# Mutating a minibinder against an extradiol dioxygenase

Target, a Pseudomonadota protein containing an extradiol ring-cleavage dioxygenase class III subunit B domain: MLPTYFISHGGGPWPWVPAWRSQFKNLEASLARIPQDIAQRPSAVLVVSGHWAEPEFAVMSARRPGMLYDYHGFPAETYRILYPAPGAPAIAAQTAELIRQAGLPARLDDRRGFDHGAFVPLFVMYPEAETPVFQLSLQSGYDPLRHIELGRALAPLRAQGVLIIGSGLSYHNLELFGPGAREPSEAC

Starting binder, 93 residues: SDDERFEEVKDFIIEFFREFLEQKRRIRRGDDDDEDADAALLAGGSEAEAEILLADFLFHLMYNLFERGVKLSQSLRRLIVRFVRRLIRRARQ

Structure prediction before any mutation:
Amino acid sequence: MLPTYFISHGGGPWPWVPAWRSQFKNLEASLARIPQDIAQRPSAVLVVSGHWAEPEFAVMSARRPGMLYDYHGFPAETYRILYPAPGAPAIAAQTAELIRQAGLPARLDDRRGFDHGAFVPLFVMYPEAETPVFQLSLQSGYDPLRHIELGRALAPLRAQGVLIIGSGLSYHNLELFGPGAREPSEAC
Amino acid sequence: SDDERFEEVKDFIIEFFREFLEQKRRIRRGDDDDEDADAALLAGGSEAEAEILLADFLFHLMYNLFERGVKLSQSLRRLIVRFVRRLIRRARQ
């Protein structure tokens, strides 16, 4: 069963902005250690990004997700970044079903691309972009009870070798993902 | 003084916040024509959602201040954070 990590992803597309990247050396080192600390290569990575919230839980289901450049005020070239990891549509369908079985509404979303809360840390952790990646939204209104139920419902994915990452979430969200959650050391 | 430096960047912070919110609105609208996406962003959710928005905006702002050569003392950073919290609170009303 793989652990769950809660991380910062820093400010914007910093890995592609050299002068800005130097401000995130400690974060970069912390992210780079995660694949080394894991005993096995994950079958997929599920990212819960603080930048994606929907009225009901949405699970990214595209086979080849595109990009969503959800930042402002960065150099023009950062709006052409590619992180061409495959999606995980079969696991996304399983994820939506697990959420529904927990009594929570869920839908699949086959159009949304990776936001920077996903593609920034994944570029650092898995730069080859070979491991399948998908995202799960937060639910707007942010009911703590529903997010605790969400964390419990997702436990079977961890047993299947899915690495779950909470990216850019507040620290009090840690209890929502249940036992085995870890925070990497980071400075920002 | 840091109060004087804050006043020098205050109008930039306000305008940058407006632009940042407009980018967020475009992203919510990008897959439908639903104006309800704007209301969800601006009407505010939980305090946790407000803290995520705060952190996101501050990183974008700090990059742009860094690029403009603004040196950020600890006290100036605190003034900026306090002011931005106020901006977010008003936008959520």

The target site is mostly loops, including G10 to G12, G50 and H51, L68 to P75, and S140 to Y142, with W20 and F24 contributed by a helix. The binder lays helix 1 against the target's 68–75 loop, while helix 3 runs from target Y142 to target W20.

All structures and binding effects here come from computer modelling, not measurement. Each round mutates the parent sequence, meaning the best binder so far.

## Round 1

Q: What do A48->V, F59->R, Y63->T and N64->Q do together?

A: They are predicted to be strongly deleterious, leaving no reliable bound structure. All lie in helix 3. In the parent, binder F59 covers target G10, G11 and F24, and binder Y63 touches target V17, W20 and G73 to P75. A charge and a short polar side chain plausibly suit these largely nonpolar surfaces poorly, though no mutation is isolated.

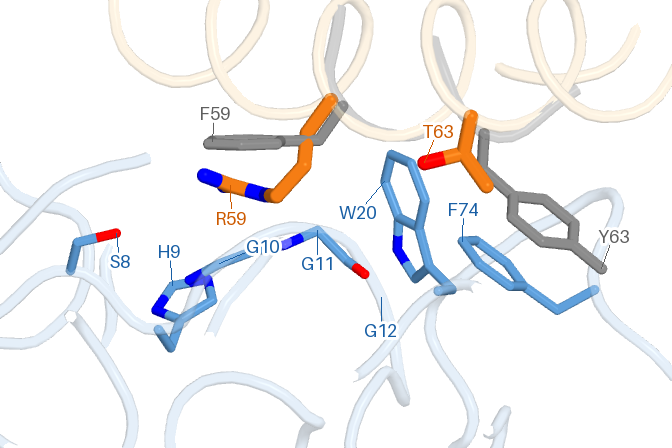
F59->R and Y63->T overlaid on the parent's pose near target G10, G11 and W20, with old side chains gray, new ones orange and target residues blue. In every panel, a dashed line is a polar contact in that particular model; the text goes by what most predictions agree on, which may be fewer bonds.

## Round 2

Q: How does H60->D with M62->F fare?

A: The calculation strongly disfavors the pair and cannot place the binder with confidence. Binder H60 originally rests against target Y71, H72 and F74, while binder M62 only grazes target W20. One mutation swaps a ring for a charge and the other adds bulk, but their effects cannot be separated.

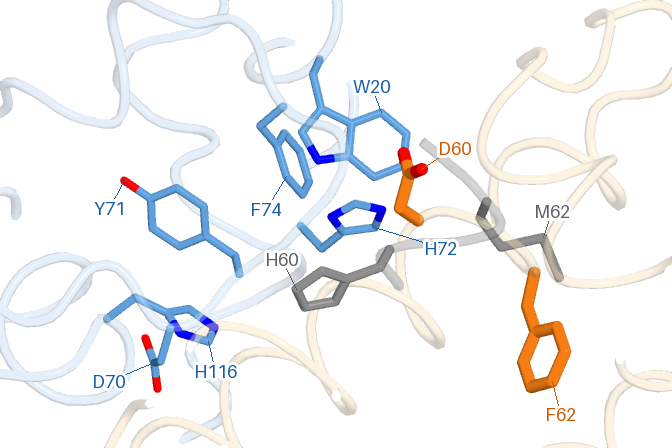
H60->D and M62->F overlaid on the parent's pose near target W20, Y71, H72 and F74.

## Round 3

Q: What follows from E19->D, Q23->D, I27->V and S46->N?

A: The set is predicted to be deleterious. Shortening binder residue 19 removes its hydrogen bond to target H72. Binder D23 bonds to that histidine instead, but gives up the bonds to the target backbone at Y69 and Y71, which may be the costlier change. Binder V27 still touches target L68 and D70, and binder N46 gains a backbone bond to target G141.

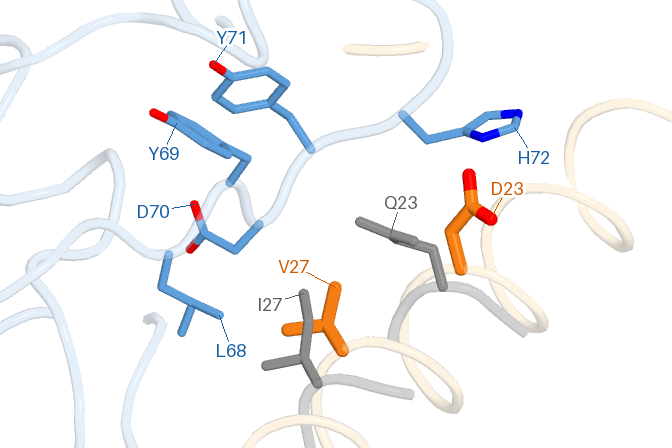
I27->V and Q23->D beside target L68 through H72.

## Round 4

Q: How is the combination F16->L, E49->K, I52->R and F59->Y judged?

A: It is strongly disfavored by the calculation, with no dependable pose. In the parent, binder F16 touches target H72, binder E49 bonds to the backbone of target G141, and binder I52 sits against target G50. Positive charges at 49 and 52 could disturb this end of helix 3, as could a hydroxyl at 59 beside target F24.

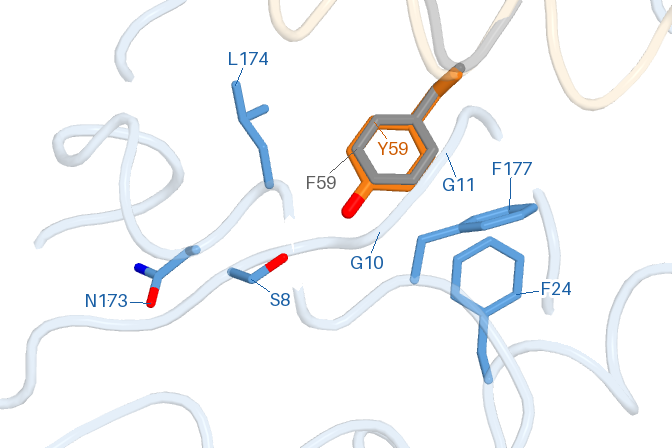
F59->Y near target G10, G11 and F24.

## Round 5

Q: What is the effect of F16->L plus Y63->F?

A: The predicted effect is strongly deleterious, and the binder's placement becomes uncertain. Binder residue 16 loses the ring that meets target H72, while binder residue 63 loses only its hydroxyl. The parent shows no hydrogen bond from that hydroxyl to the target, so the contacts hardly explain so large a drop.

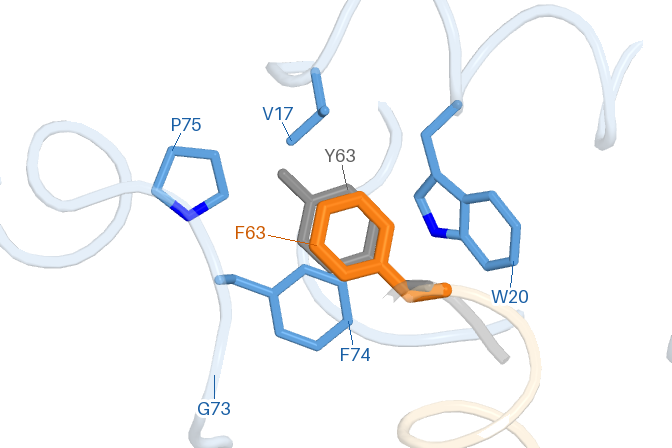
Y63->F among target V17, W20, F74 and P75.

## Round 6

Q: What happens with F20->H and Y63->Q?

A: The calculation strongly disfavors them and finds no convincing complex. Binder F20, in helix 1, only brushes target H72, whereas binder Y63 lies among target V17, W20, F74 and P75. A flexible polar glutamine is probably a poor substitute for a ring there.

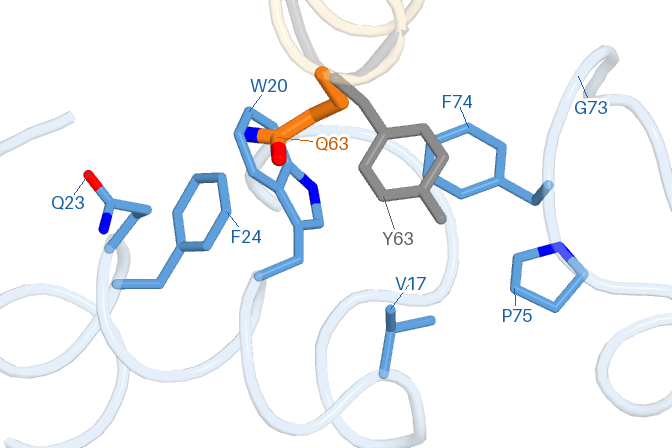
Y63->Q overlaid on the parent's pose near target V17, W20, F74 and P75.

## Round 7

Q: How do F16->W, E49->D, F59->V and Y63->F compare with the parent sequence?

A: They are predicted to be strongly deleterious. The binder shifts, and its V59 reaches target G11 but no longer G10 or F24. Binder D49 trades the backbone bond to target G141 for a bond to target Y142. Although binder W16 still touches target H72 and binder F63 keeps most of its neighbors, binder E19 lets go of target H72. Shorter side chains on helix 3 may loosen the whole fit.

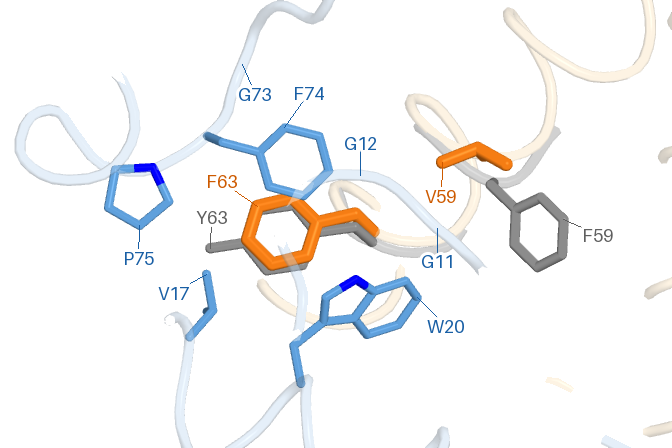
Y63->F and F59->V near target G11, V17, W20 and F74.

## Round 8

Q: What do Q23->H and F59->M bring?

A: The pair is predicted to be beneficial and gives the new parent sequence. Binder H23 preserves the backbone bonds to target Y69 and Y71 and also leans against Y71. Binder M59 covers target G10, G11 and F24 as phenylalanine did, perhaps adapting more easily to the exposed glycine backbone. Binder K24 gains a backbone bond to target D70, while binder D56 loses its bond to target H51. Neither mutation can claim the gain alone.

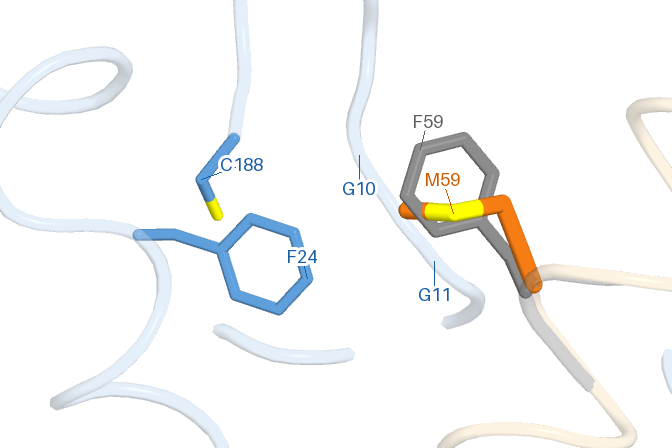
F59->M beside target G10, G11 and F24.

## Round 9

Q: Where do I27->N and H60->W lead?

A: This variant is disfavored by the calculation. Polar N27 on the binder abandons target L68 and D70, and binder W60 keeps target H72 but loses Y71 and F74. The pose moves, pulling binder F16 and E19 off target H72. Tryptophan may be too bulky here, and new helix 3 contacts with target Y171 and L174 apparently do not compensate.

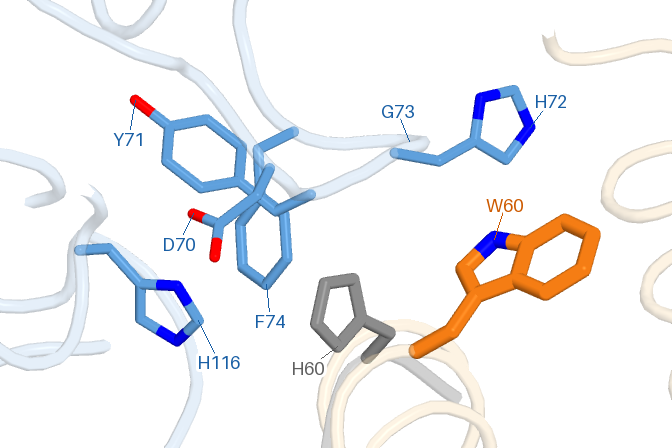
H60->W near target Y71, H72 and F74.

## Round 10

Q: What is expected of F16->M, E49->D, D56->E and M59->H?

A: A deleterious effect is predicted. Binder H59 bonds to the backbone of target G10 but leaves target F24. Binder M16 loses steady contact, binder D49 merely skims target S140, and binder E56 leaves target H51. As the pose shifts, binder E19 also releases target H72, so the new bond seems a poor trade.

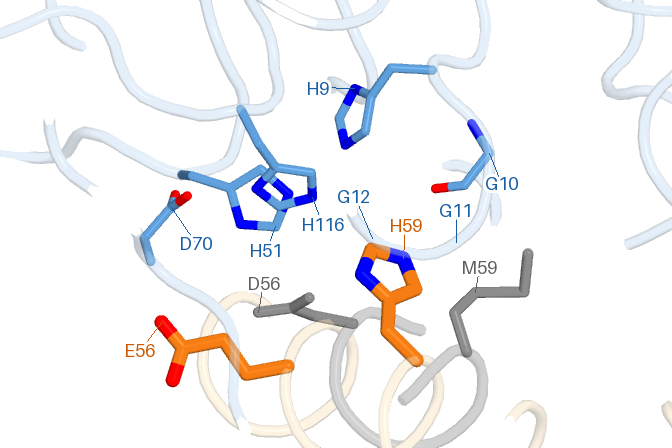
M59->H and D56->E near target G10, G11, H51 and D70.

## Round 11

Q: How does the model rate H23->E with E49->A?

A: The calculation disfavors them. Binder E23 still touches target H72 but makes no bond to the backbone of target Y69 or Y71. As with aspartate in round 3, a likely reason is that a carboxylate cannot donate hydrogen bonds as glutamine and histidine can. Binder A49 retains target Y142 but forfeits the bond to target G141.

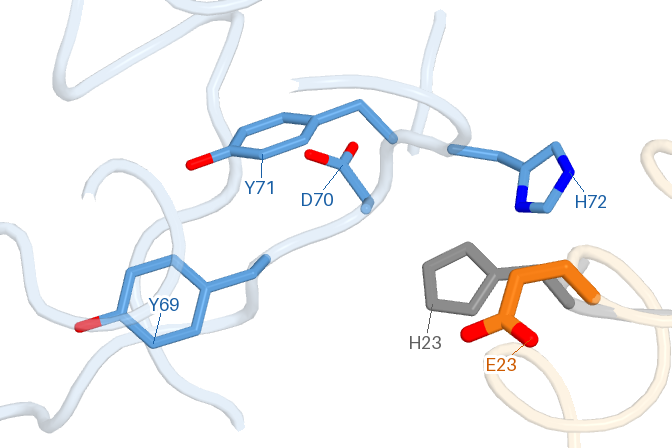
H23->E beside target Y69 through H72.

## Round 12

Q: What comes of E19->F and A48->I?

A: Together they are predicted to be strongly deleterious, with no trustworthy pose. Phenylalanine cannot reproduce the hydrogen bond from binder E19 to target H72. Isoleucine, like valine in round 1, puts a beta-branched side chain into helix 3 beside target Y142, which may strain the helix.

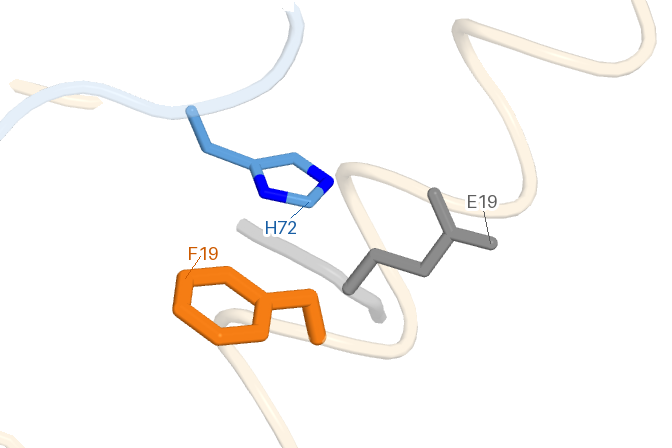
E19->F overlaid on the parent's pose near target H72.

## Round 13

Q: What is the verdict on D31->G with Y63->F?

A: The pair is disfavored by the calculation. Binder D31, in a loop, has only a glancing contact with target R111 to lose. Binder F63 keeps the tyrosine's neighbors, yet the pose shifts, separating binder I52 from target G50 and binder M59 from target F24. Y63->F recurs from rounds 5 and 7, suggesting that the hydroxyl matters, though the contacts do not show why.

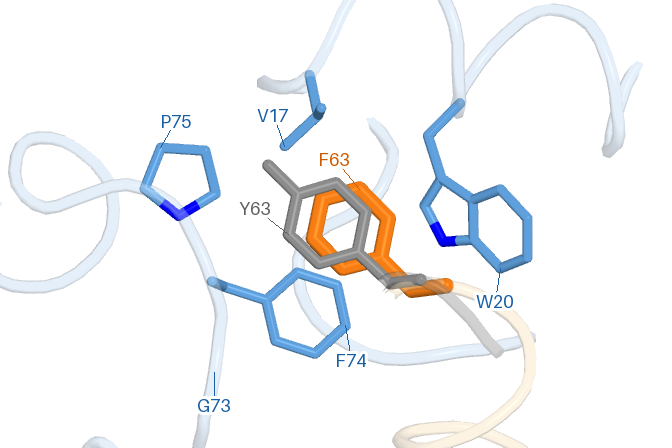
Y63->F against target V17, W20 and G73 to P75.

## Round 14

Q: How do A48->Q and Y63->L affect the design?

A: The prediction is strongly deleterious, and no clear binding mode emerges. Binder residue 48 becomes polar beside target Y142. Leucine keeps binder residue 63 hydrophobic, but probably lacks the reach and flat face to span target V17, W20, F74 and P75.

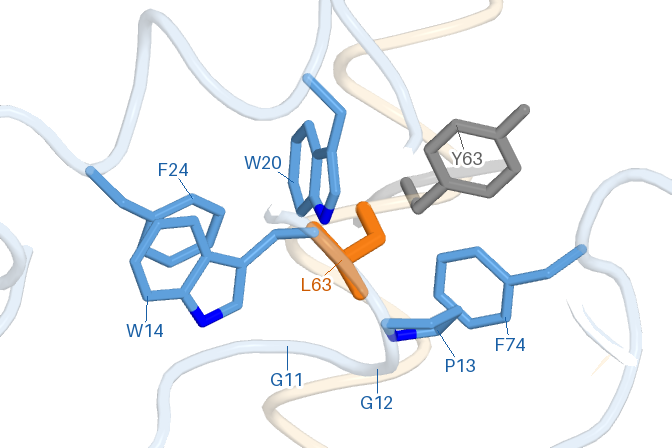
Y63->L overlaid on the parent's pose near target W14, W20, F24 and F74.

## Round 15

Q: What results from F17->Y, I27->L, M62->L and F66->M?

A: The calculation strongly disfavors this set and cannot settle on a pose. In the parent, binder I27 touches target L68 and D70, and binder F66 touches target A19 and W20. Binder F17 and M62 have little or no target contact. The mutations are chemically mild, and the contacts leave the result unexplained.

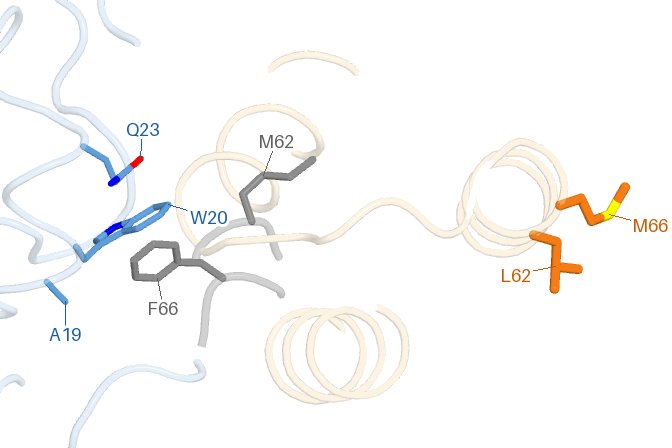
F66->M and M62->L overlaid on the parent's pose near target A19, W20 and Q23.

## Round 16

Q: What does pairing A48->F with F66->M do?

A: It is favored by the calculation, and this variant becomes the parent sequence. Binder F48 keeps target Y142 and extends to target L169, plausibly burying more nonpolar surface than alanine can. Binder M66 retains target W20 but leaves target A19. The pose adjusts, bringing binder L58 and M62 against target F177. F66->M is evidently tolerable here, although its own contribution is unknown.

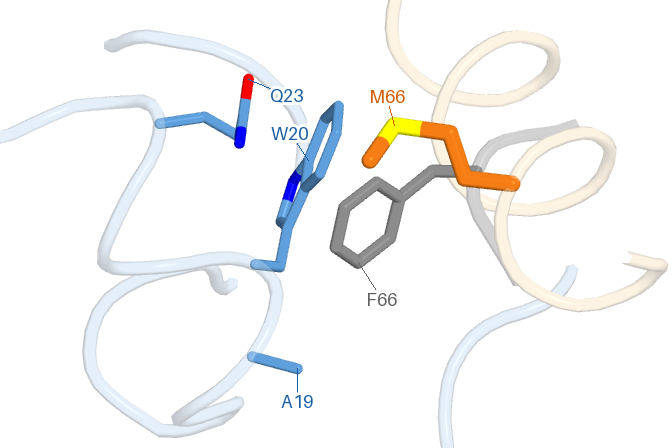
F66->M near target A19, W20 and Q23.

## Round 17

Q: How do R5->E, A55->E, H60->D and S75->G perform?

A: They are predicted to be beneficial, and all are carried into the parent sequence. Binder D60 stays against target Y71 and F74 and gains a hydrogen bond to the backbone of target H72. That bond is a plausible source of the gain, but it is not isolated, and round 2 includes the same mutation in another context. Binder E55 gives up alanine's contact with target Y171. Binder positions 5 and 75 make no lasting target contact before or after.

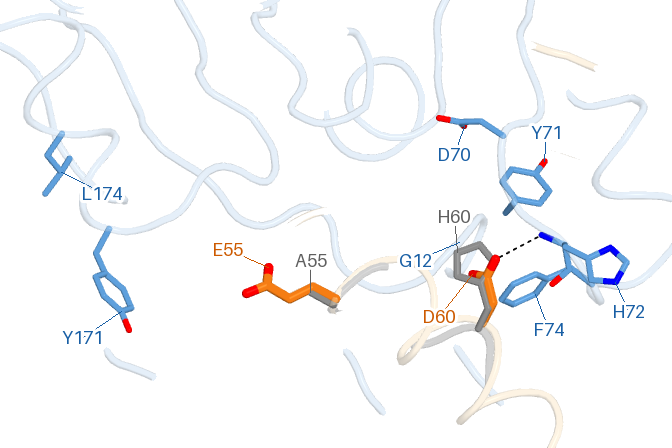
H60->D and A55->E near target Y71, H72, F74 and Y171.

## Round 18

Q: What is the outcome of R28->K with M62->F?

A: The pair is predicted to be neutral, so the parent sequence stays. Binder K28 just brushes target A53, and binder F62 grazes target W20 as methionine did. Both positions appear peripheral. Since H60->D and M62->F coexist here, their result in round 2 probably depends on the surrounding sequence.

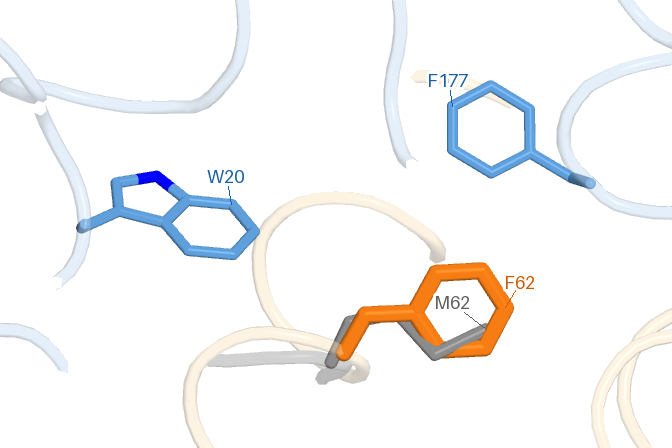
M62->F near target W20 and F177.

## The final design

The best design comes from round 17 and combines the mutations of rounds 8, 16 and 17. The calculation favors it far above the start and models its interface with confidence.

Final binder: SDDEEFEEVKDFIIEFFREFLEHKRRIRRGDDDDEDADAALLAGGSEFEAEILLEDFLMDLMYNLMERGVKLSQGLRRLIVRFVRRLIRRARQ

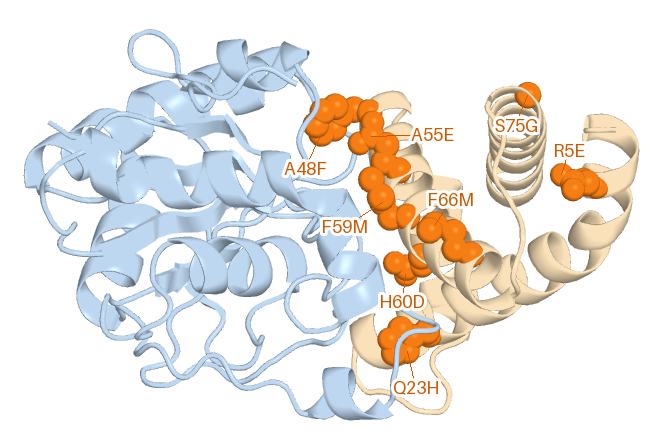
The whole final complex, with the target pale blue, the binder pale orange and side chains that differ from the start as orange spheres.

## What this target wants

Because mutations come in groups, these preferences are inferences. Along the target's 68–75 loop, the predictions favor polar side chains that reach the backbone: binder H23 to target Y69 and Y71, binder K24 to target D70, binder D60 to target H72, and binder N64 to target G73. Binder F16 and E19 hold target H72 with a ring and a hydrogen bond, and binder I27 offers a nonpolar surface to target L68.

On helix 3, the predictions favor tyrosine at 63 among target V17, W20, F74 and P75, since every variant replacing it is disfavored. They also favor flexible, nonpolar methionine at 59 over the target's glycine loop, and accept methionine at 66 beside target W20. At the other end, they favor phenylalanine at 48 against target Y142 and L169, with glutamate at 49 reaching the backbone of target G141.

The calculations argue against acids at binder position 23, shorter side chains at 19 or 49, beta-branched or polar residues at 48 or 59, and tryptophan at 60.